# Tuning an antibody against a Vibrio DUF4160 protein

The antibody Fv in this tutorial covers a stretch of β-strands and neighbouring helices on a DUF4160 domain-containing protein from Vibrio. This surface mixes aromatic side chains with charged and polar ones. No measured binding data enter this account: every structure and outcome is a computed prediction.

Target sequence: MITVHREYLLVHRGNRDHAHVKVNPVGHIDIELNSCEACYHSAFEDVHFEKTGQKTKLTGNHHSSSPWQVMLSDNDAKELNHLIKEANEEYEALMRDL

Starting antibody: VH: EVQLVQSGAEVKKPGESLKISCKGSGYDFIKFYVGWVRQMPGKGLEWMGMIFPADSDTRYSPSFQGQVTISADKSITTAYLQWSSLKASDTAMYYCARVDFRIFRFAMDPWGQGTLVTVSS VL: DIVMTQTPLSSPVTLGQPASISCRSSQSLTFYLALEALSWLQQRPGQPPRLLIYKASNRASGVPDRFSGSGAGTDFTLKISRVEAEDVGVYYCMQILDAPYTFGGGTKVEIK

Residues are numbered sequentially along each chain. At the start, heavy-chain CDR-H1 and CDR-H2 lie across the target's strands, around His48, Glu50, Lys57 and Pro67. CDR-H3 pairs with the backbone of target Phe49, while light-chain CDR-L1 reaches the target helix bearing Ala77 and Asn81. Each round is compared with the parent sequence, meaning the best design so far.

## Round 1: Heavy-chain Y33R and D100L

With heavy-chain Y33R and D100L, the antibody is predicted to bind far more loosely than the parent sequence. Tyr33 in CDR-H1 hydrogen-bonds to target Glu50 and Lys57, while Asp100 in CDR-H3 only grazes target His48. The variant cannot be placed reliably on the target, and neither mutation can be blamed alone. Both are dropped.

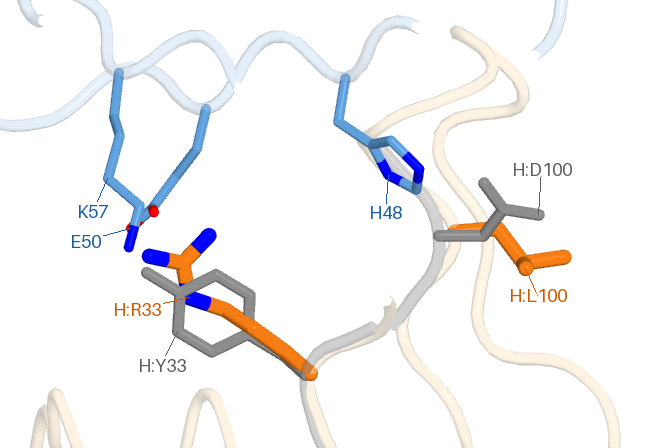
Heavy-chain Y33R and D100L are laid onto the parent's pose, with old side chains gray, new ones orange, and target His48, Glu50 and Lys57 blue. Only one of the repeated predictions is pictured each time, with dashes for its possible hydrogen bonds; the discussion ignores those that don't recur across predictions.

## Round 2: Light-chain Y32L

The light-chain Y32L variant has higher predicted affinity and becomes the parent sequence. In CDR-L1, Tyr32 hydrogen-bonds to target Thr56 and rests against Ala77, Lys78 and Asn81. Leucine gives up that bond, sits against target Phe49, Ala77 and Asn81, and bonds to Asn81 through its backbone. Light-chain Leu97 also gains contact with target Lys51. A compact hydrophobic side chain may fit better here, at least in this background.

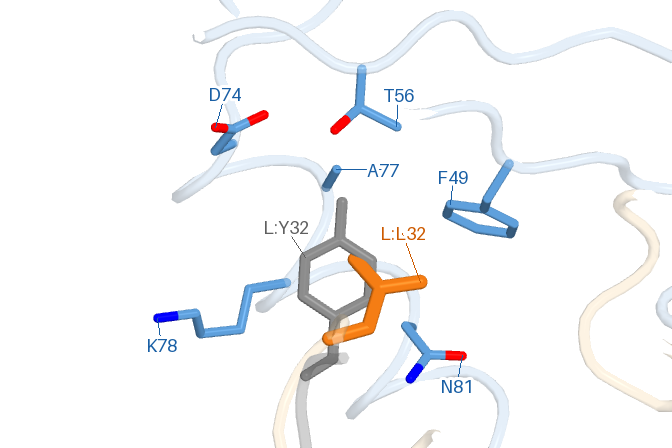
Light-chain Y32L is shown with target Phe49, Thr56, Ala77 and Asn81.

## Round 3: Light-chain L33T

When light-chain L33T enters the parent sequence, predicted binding holds steady. Leu33 in CDR-L1 leans on target Lys78, which the smaller threonine hardly reaches. That contact seems to contribute little, and Leu33 stays.

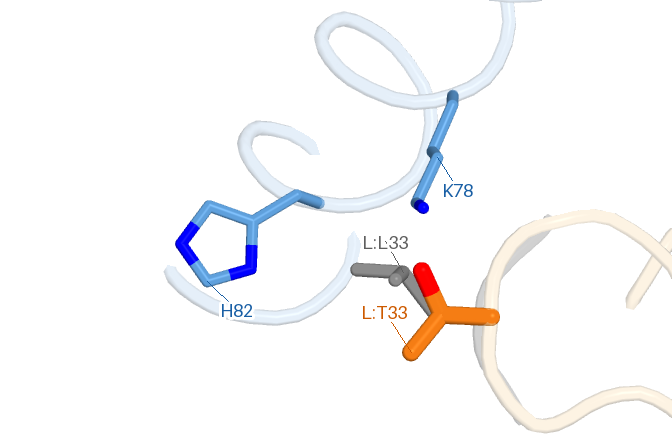
Light-chain L33T appears beside target Lys78 and His82.

## Round 4: Heavy-chain R102N

Heavy-chain R102N moves predicted binding up and is carried forward. Arg102 in CDR-H3 lies against target His48. Asparagine instead hydrogen-bonds to the backbone of target Phe44, Glu45 and Val47, and its own backbone bonds to His48. A short amide suits exposed backbone groups, which may explain the gain. Other contacts shift too: heavy-chain Lys31 gains a salt bridge to target Asp46, while heavy-chain Phe104 leaves target Phe44 and Glu45.

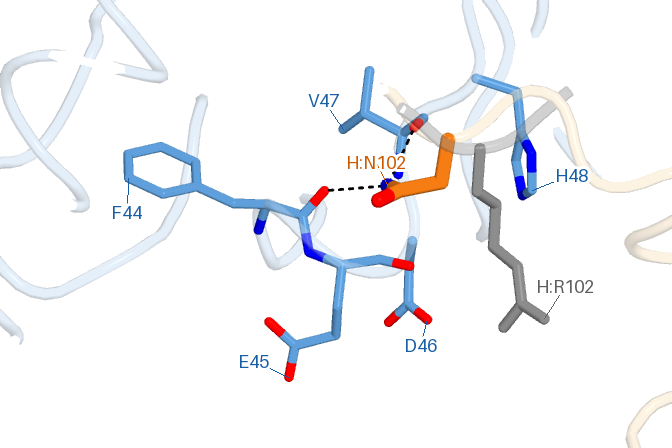
Heavy-chain R102N is shown with target Phe44 through His48.

## Round 5: Heavy-chain D100Y

Introducing heavy-chain D100Y is expected to lower binding sharply. In the current parent, Asp100 hydrogen-bonds to target His48; with tyrosine, no dependable bound arrangement emerges. Both variants that replace Asp100 have now fared very poorly, suggesting that CDR-H3 needs this small acidic residue for its contact or its shape. The aspartate is kept.

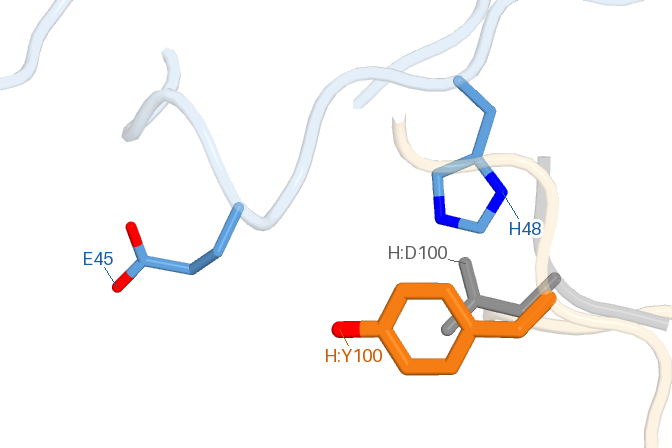
Heavy-chain D100Y is drawn with target Glu45 and His48.

## Round 6: Heavy-chain F106Y

With heavy-chain F106Y, the antibody is predicted to bind more tightly than the parent sequence. Phe106 in CDR-H3 only brushes target Phe49, whereas tyrosine hydrogen-bonds to that residue's backbone. Heavy-chain Phe52 also gains contact with target Thr59. The added hydroxyl probably supplies a polar anchor while preserving the ring's fit. Tyr106 joins the parent sequence.

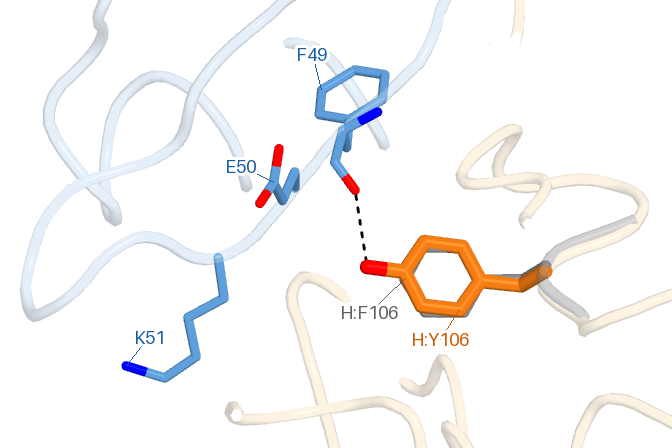
Heavy-chain F106Y appears with target Phe49, Glu50 and Lys51.

## Round 7: Heavy-chain F52I and N102Y

The variant combining heavy-chain F52I and N102Y has much lower predicted affinity and is set aside. Phe52 in CDR-H2 covers target Thr59 and Pro67, but isoleucine makes no lasting contact. Tyr102 rests on target Phe44 and Glu45 without asparagine's hydrogen bonds. Either loss could matter, and this round cannot separate them.

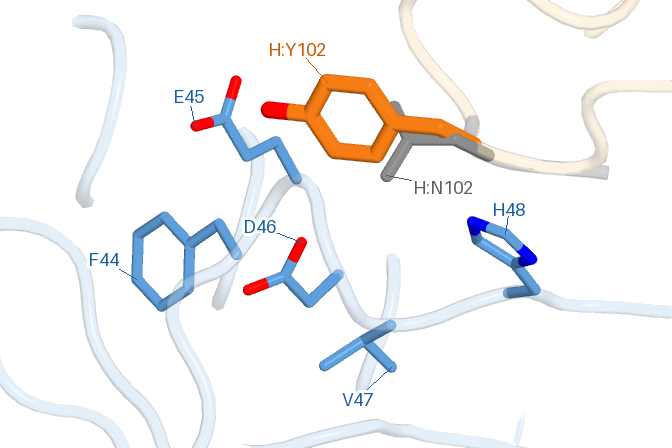
Heavy-chain N102Y is shown with target Phe44 through His48.

## Round 8: Heavy-chain K31V and N102R

When heavy-chain K31V and N102R enter together, predicted binding improves, and both pass into the parent sequence. In CDR-H1, Val31 settles against target Pro67, giving up lysine's salt bridge to Asp46 and its contacts with Asn61 and His48. Arg102 returns to target His48, without asparagine's hydrogen bonds.

Meanwhile, heavy-chain Asp28 and Ile30 both reach target His62, with Asp28 forming a hydrogen bond. This new seating of CDR-H1 may outweigh the losses. The gain belongs to the pair, and comparison with round 4 suggests that the preferred residue at heavy-chain position 102 depends on its surroundings.

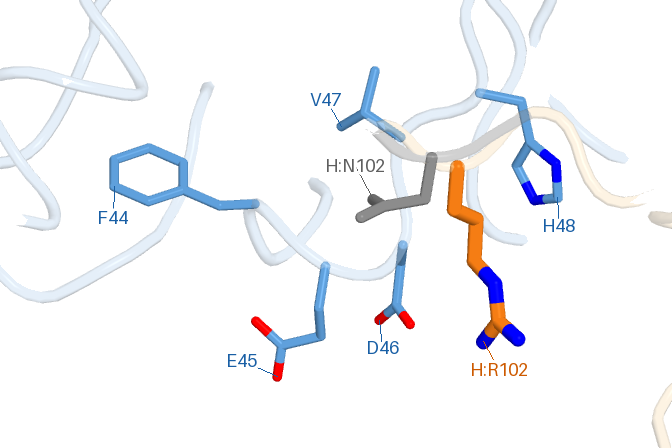
Heavy-chain N102R is drawn beside target Phe44 through His48.

## Round 9: Heavy-chain R102H

Heavy-chain R102H sends predicted binding steeply down. Where arginine simply rests on target His48, histidine contacts Phe44 and Glu45 and hydrogen-bonds to their backbone. However, heavy-chain Asp28 and Ile30 lose target His62. Extra local bonds may come at the expense of a neighbouring loop's fit, and Arg102 stays.

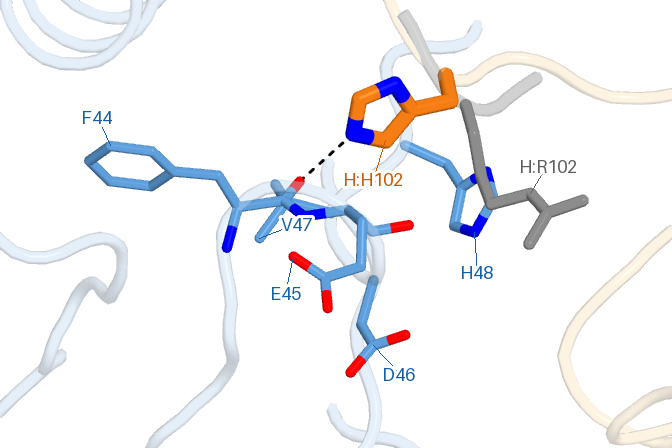
Heavy-chain R102H appears with target Phe44 through His48.

## Round 10: Light-chain L32Y and L33T

Introducing light-chain L32Y and L33T is expected to leave binding about the same. Tyr32 keeps leucine's partners and adds a hydrogen bond to target Thr56. Thr33 retains contact with target His82 and bonds through its backbone to Lys85. Against these additions, light-chain Leu97 loses target Lys51. The parent keeps both leucines.

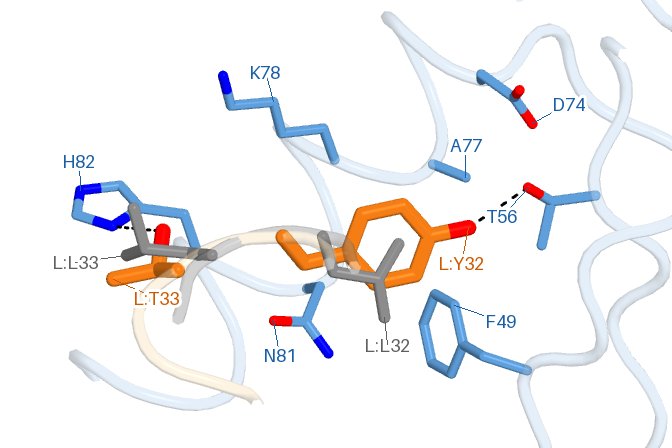
Light-chain L32Y and L33T are shown with target Phe49, Thr56, Asn81 and His82.

## Round 11: Light-chain L33T

With light-chain L33T alone, predicted binding is on par with the parent sequence. Leu33 now lies against target His82, while threonine only skims Lys78, Asn81 and His82. As in round 3, close packing here appears dispensable. The parent is unchanged.

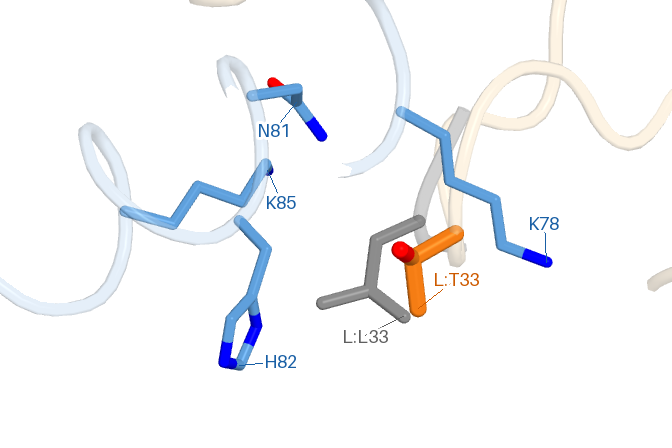
Light-chain L33T is drawn with target Lys78, Asn81, His82 and Lys85.

## Round 12: Light-chain L32Y

The light-chain L32Y variant has similar predicted affinity to the parent sequence. Tyrosine trades leucine's contact with target Phe49 for a hydrogen bond to Thr56, keeping the helix contacts. Leucine's advantage in round 2 is therefore absent in this background, and the contacts do not clearly say why. Leu32 remains.

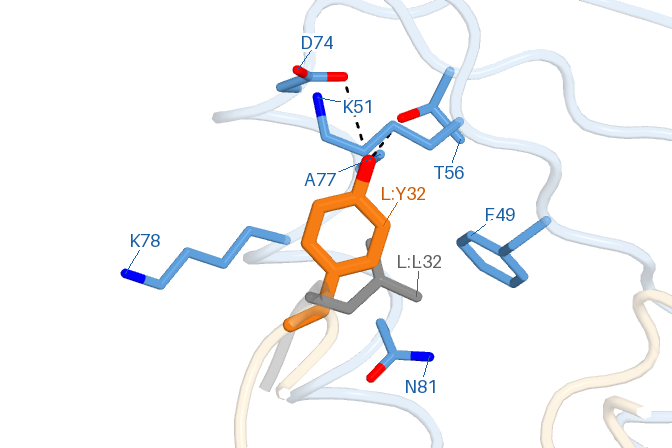
Light-chain L32Y appears with target Phe49, Thr56, Ala77, Lys78 and Asn81.

## Round 13: Light-chain T30L

When light-chain T30L is introduced, modelled binding holds steady. Neither threonine nor leucine at this CDR-L1 position keeps contact with the target, so the added hydrophobic surface presumably goes unused. The mutation is not retained.

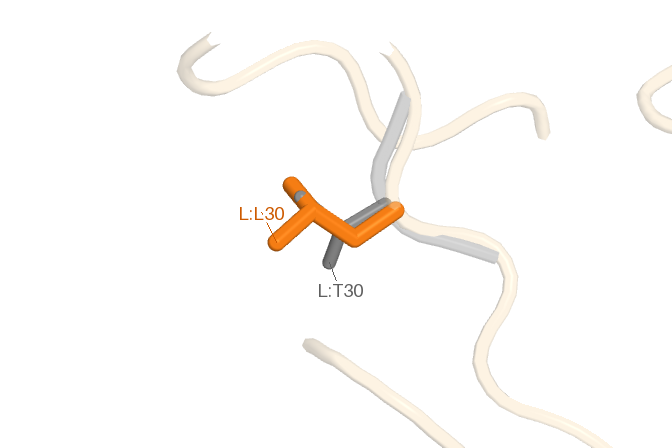
Light-chain T30L is shown with no target residue near enough to draw.

## Round 14: Heavy-chain D55R

Heavy-chain D55R brings predicted binding down. Asp55 in CDR-H2 hydrogen-bonds to target Gln69, and arginine both bonds to and lies against it, so the contacts alone do not explain the decline. One possibility is that a positive charge is unwelcome in a loop that already faces target Lys57. Asp55 stays.

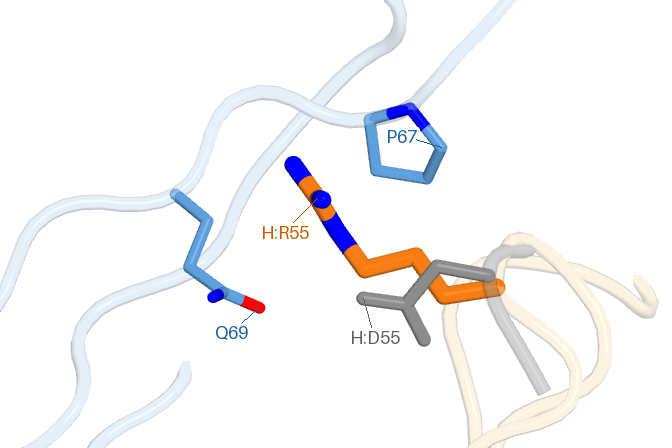
Heavy-chain D55R is drawn beside target Pro67 and Gln69.

## Round 15: Heavy-chain F32N

Introducing heavy-chain F32N is expected to lower binding. Phe32 in CDR-H1 presses against target His48, which asparagine scarcely reaches. Heavy-chain Asp28 and Ile30 also lose target His62, with Asp28 bonding to Asn61 instead. The aromatic ring may both cover His48 and help position the loop, and the parent keeps it.

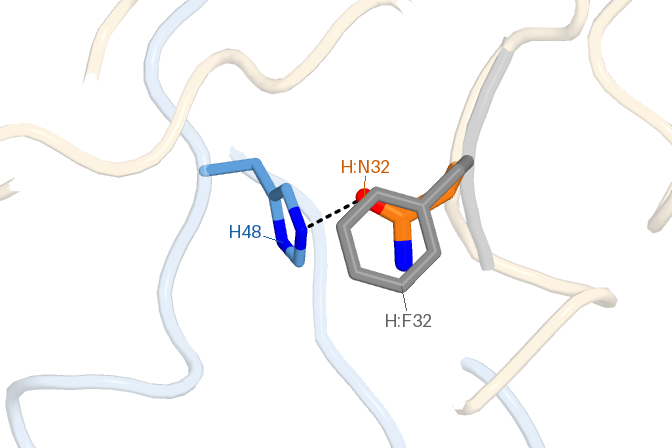
Heavy-chain F32N appears next to target His48.

## Round 16: Heavy-chain R102F

The heavy-chain R102F variant has far lower predicted affinity and is dropped. Phenylalanine exchanges arginine's packing against target His48 for contacts with Phe44 and Glu45, and bonds to His48 through its backbone. Heavy-chain Asp28 and Ile30 again lose target His62. The resemblance to round 9 suggests that a ring here disturbs how the loops sit together.

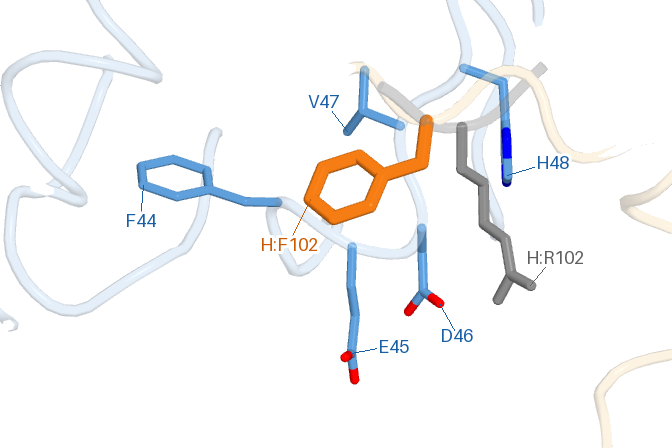
Heavy-chain R102F is shown with target Phe44 through His48.

## Round 17: Light-chain D98S

With light-chain D98S, the antibody is predicted to bind about as well as the parent sequence. Neither residue at this CDR-L3 position makes a persistent target contact, so the charge seems to matter little. The parent keeps Asp98.

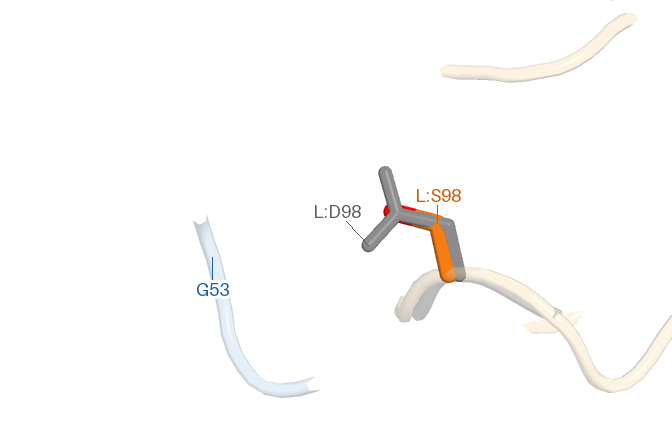
Light-chain D98S is drawn with target Gly53.

## The resulting design

The best design overall is the parent sequence established in round 8: VH: EVQLVQSGAEVKKPGESLKISCKGSGYDFIVFYVGWVRQMPGKGLEWMGMIFPADSDTRYSPSFQGQVTISADKSITTAYLQWSSLKASDTAMYYCARVDFRIFRYAMDPWGQGTLVTVSS VL: DIVMTQTPLSSPVTLGQPASISCRSSQSLTFLLALEALSWLQQRPGQPPRLLIYKASNRASGVPDRFSGSGAGTDFTLKISRVEAEDVGVYYCMQILDAPYTFGGGTKVEIK

It carries light-chain Y32L and heavy-chain K31V and F106Y, with heavy-chain position 102 back at its original arginine. Its predicted binding is far better than that of the starting antibody, and its interface is modelled with confidence.

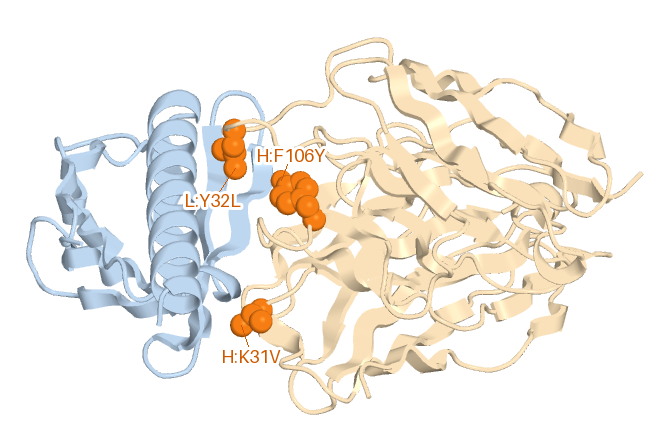
The final complex shows the target in pale blue and the antibody in pale orange, with side chains that differ from the start as orange spheres.

## What this target wants from a binder

The predictions favor an interface centred on target His48, Phe49 and Glu50. Heavy-chain Phe101 pairs backbone to backbone with Phe49, and tyrosine at heavy-chain position 106 adds a bond to the same residue's backbone. Around His48, they favor a ring at heavy-chain position 32 and aspartate at 100. Heavy-chain position 102 suits arginine alongside Val31, while asparagine does better than arginine in the earlier Lys31 background.

Further across the strands, the best model places heavy-chain Asp28 and Ile30 on target His62, and heavy-chain Val31 and Phe52 on target Pro67. Heavy-chain Tyr33, Asp55, Asp57 and Arg59 supply polar partners for target Glu50, Lys57 and Gln69. Of these antibody residues, only Asp55 is tested alone. Against the target helix, light-chain position 32 accepts leucine or tyrosine in the final background, and light-chain positions 30, 33 and 98 tolerate the mutations tried.

In the heavy chain, the predictions argue against rings at position 102, arginine at 55, asparagine at 32 and bulky replacements for Asp100. Changing Tyr33 or Phe52 also looks risky, though that evidence comes from paired mutations. Above all, they favor side chains that fit locally while letting neighbouring loops keep their hold on the target.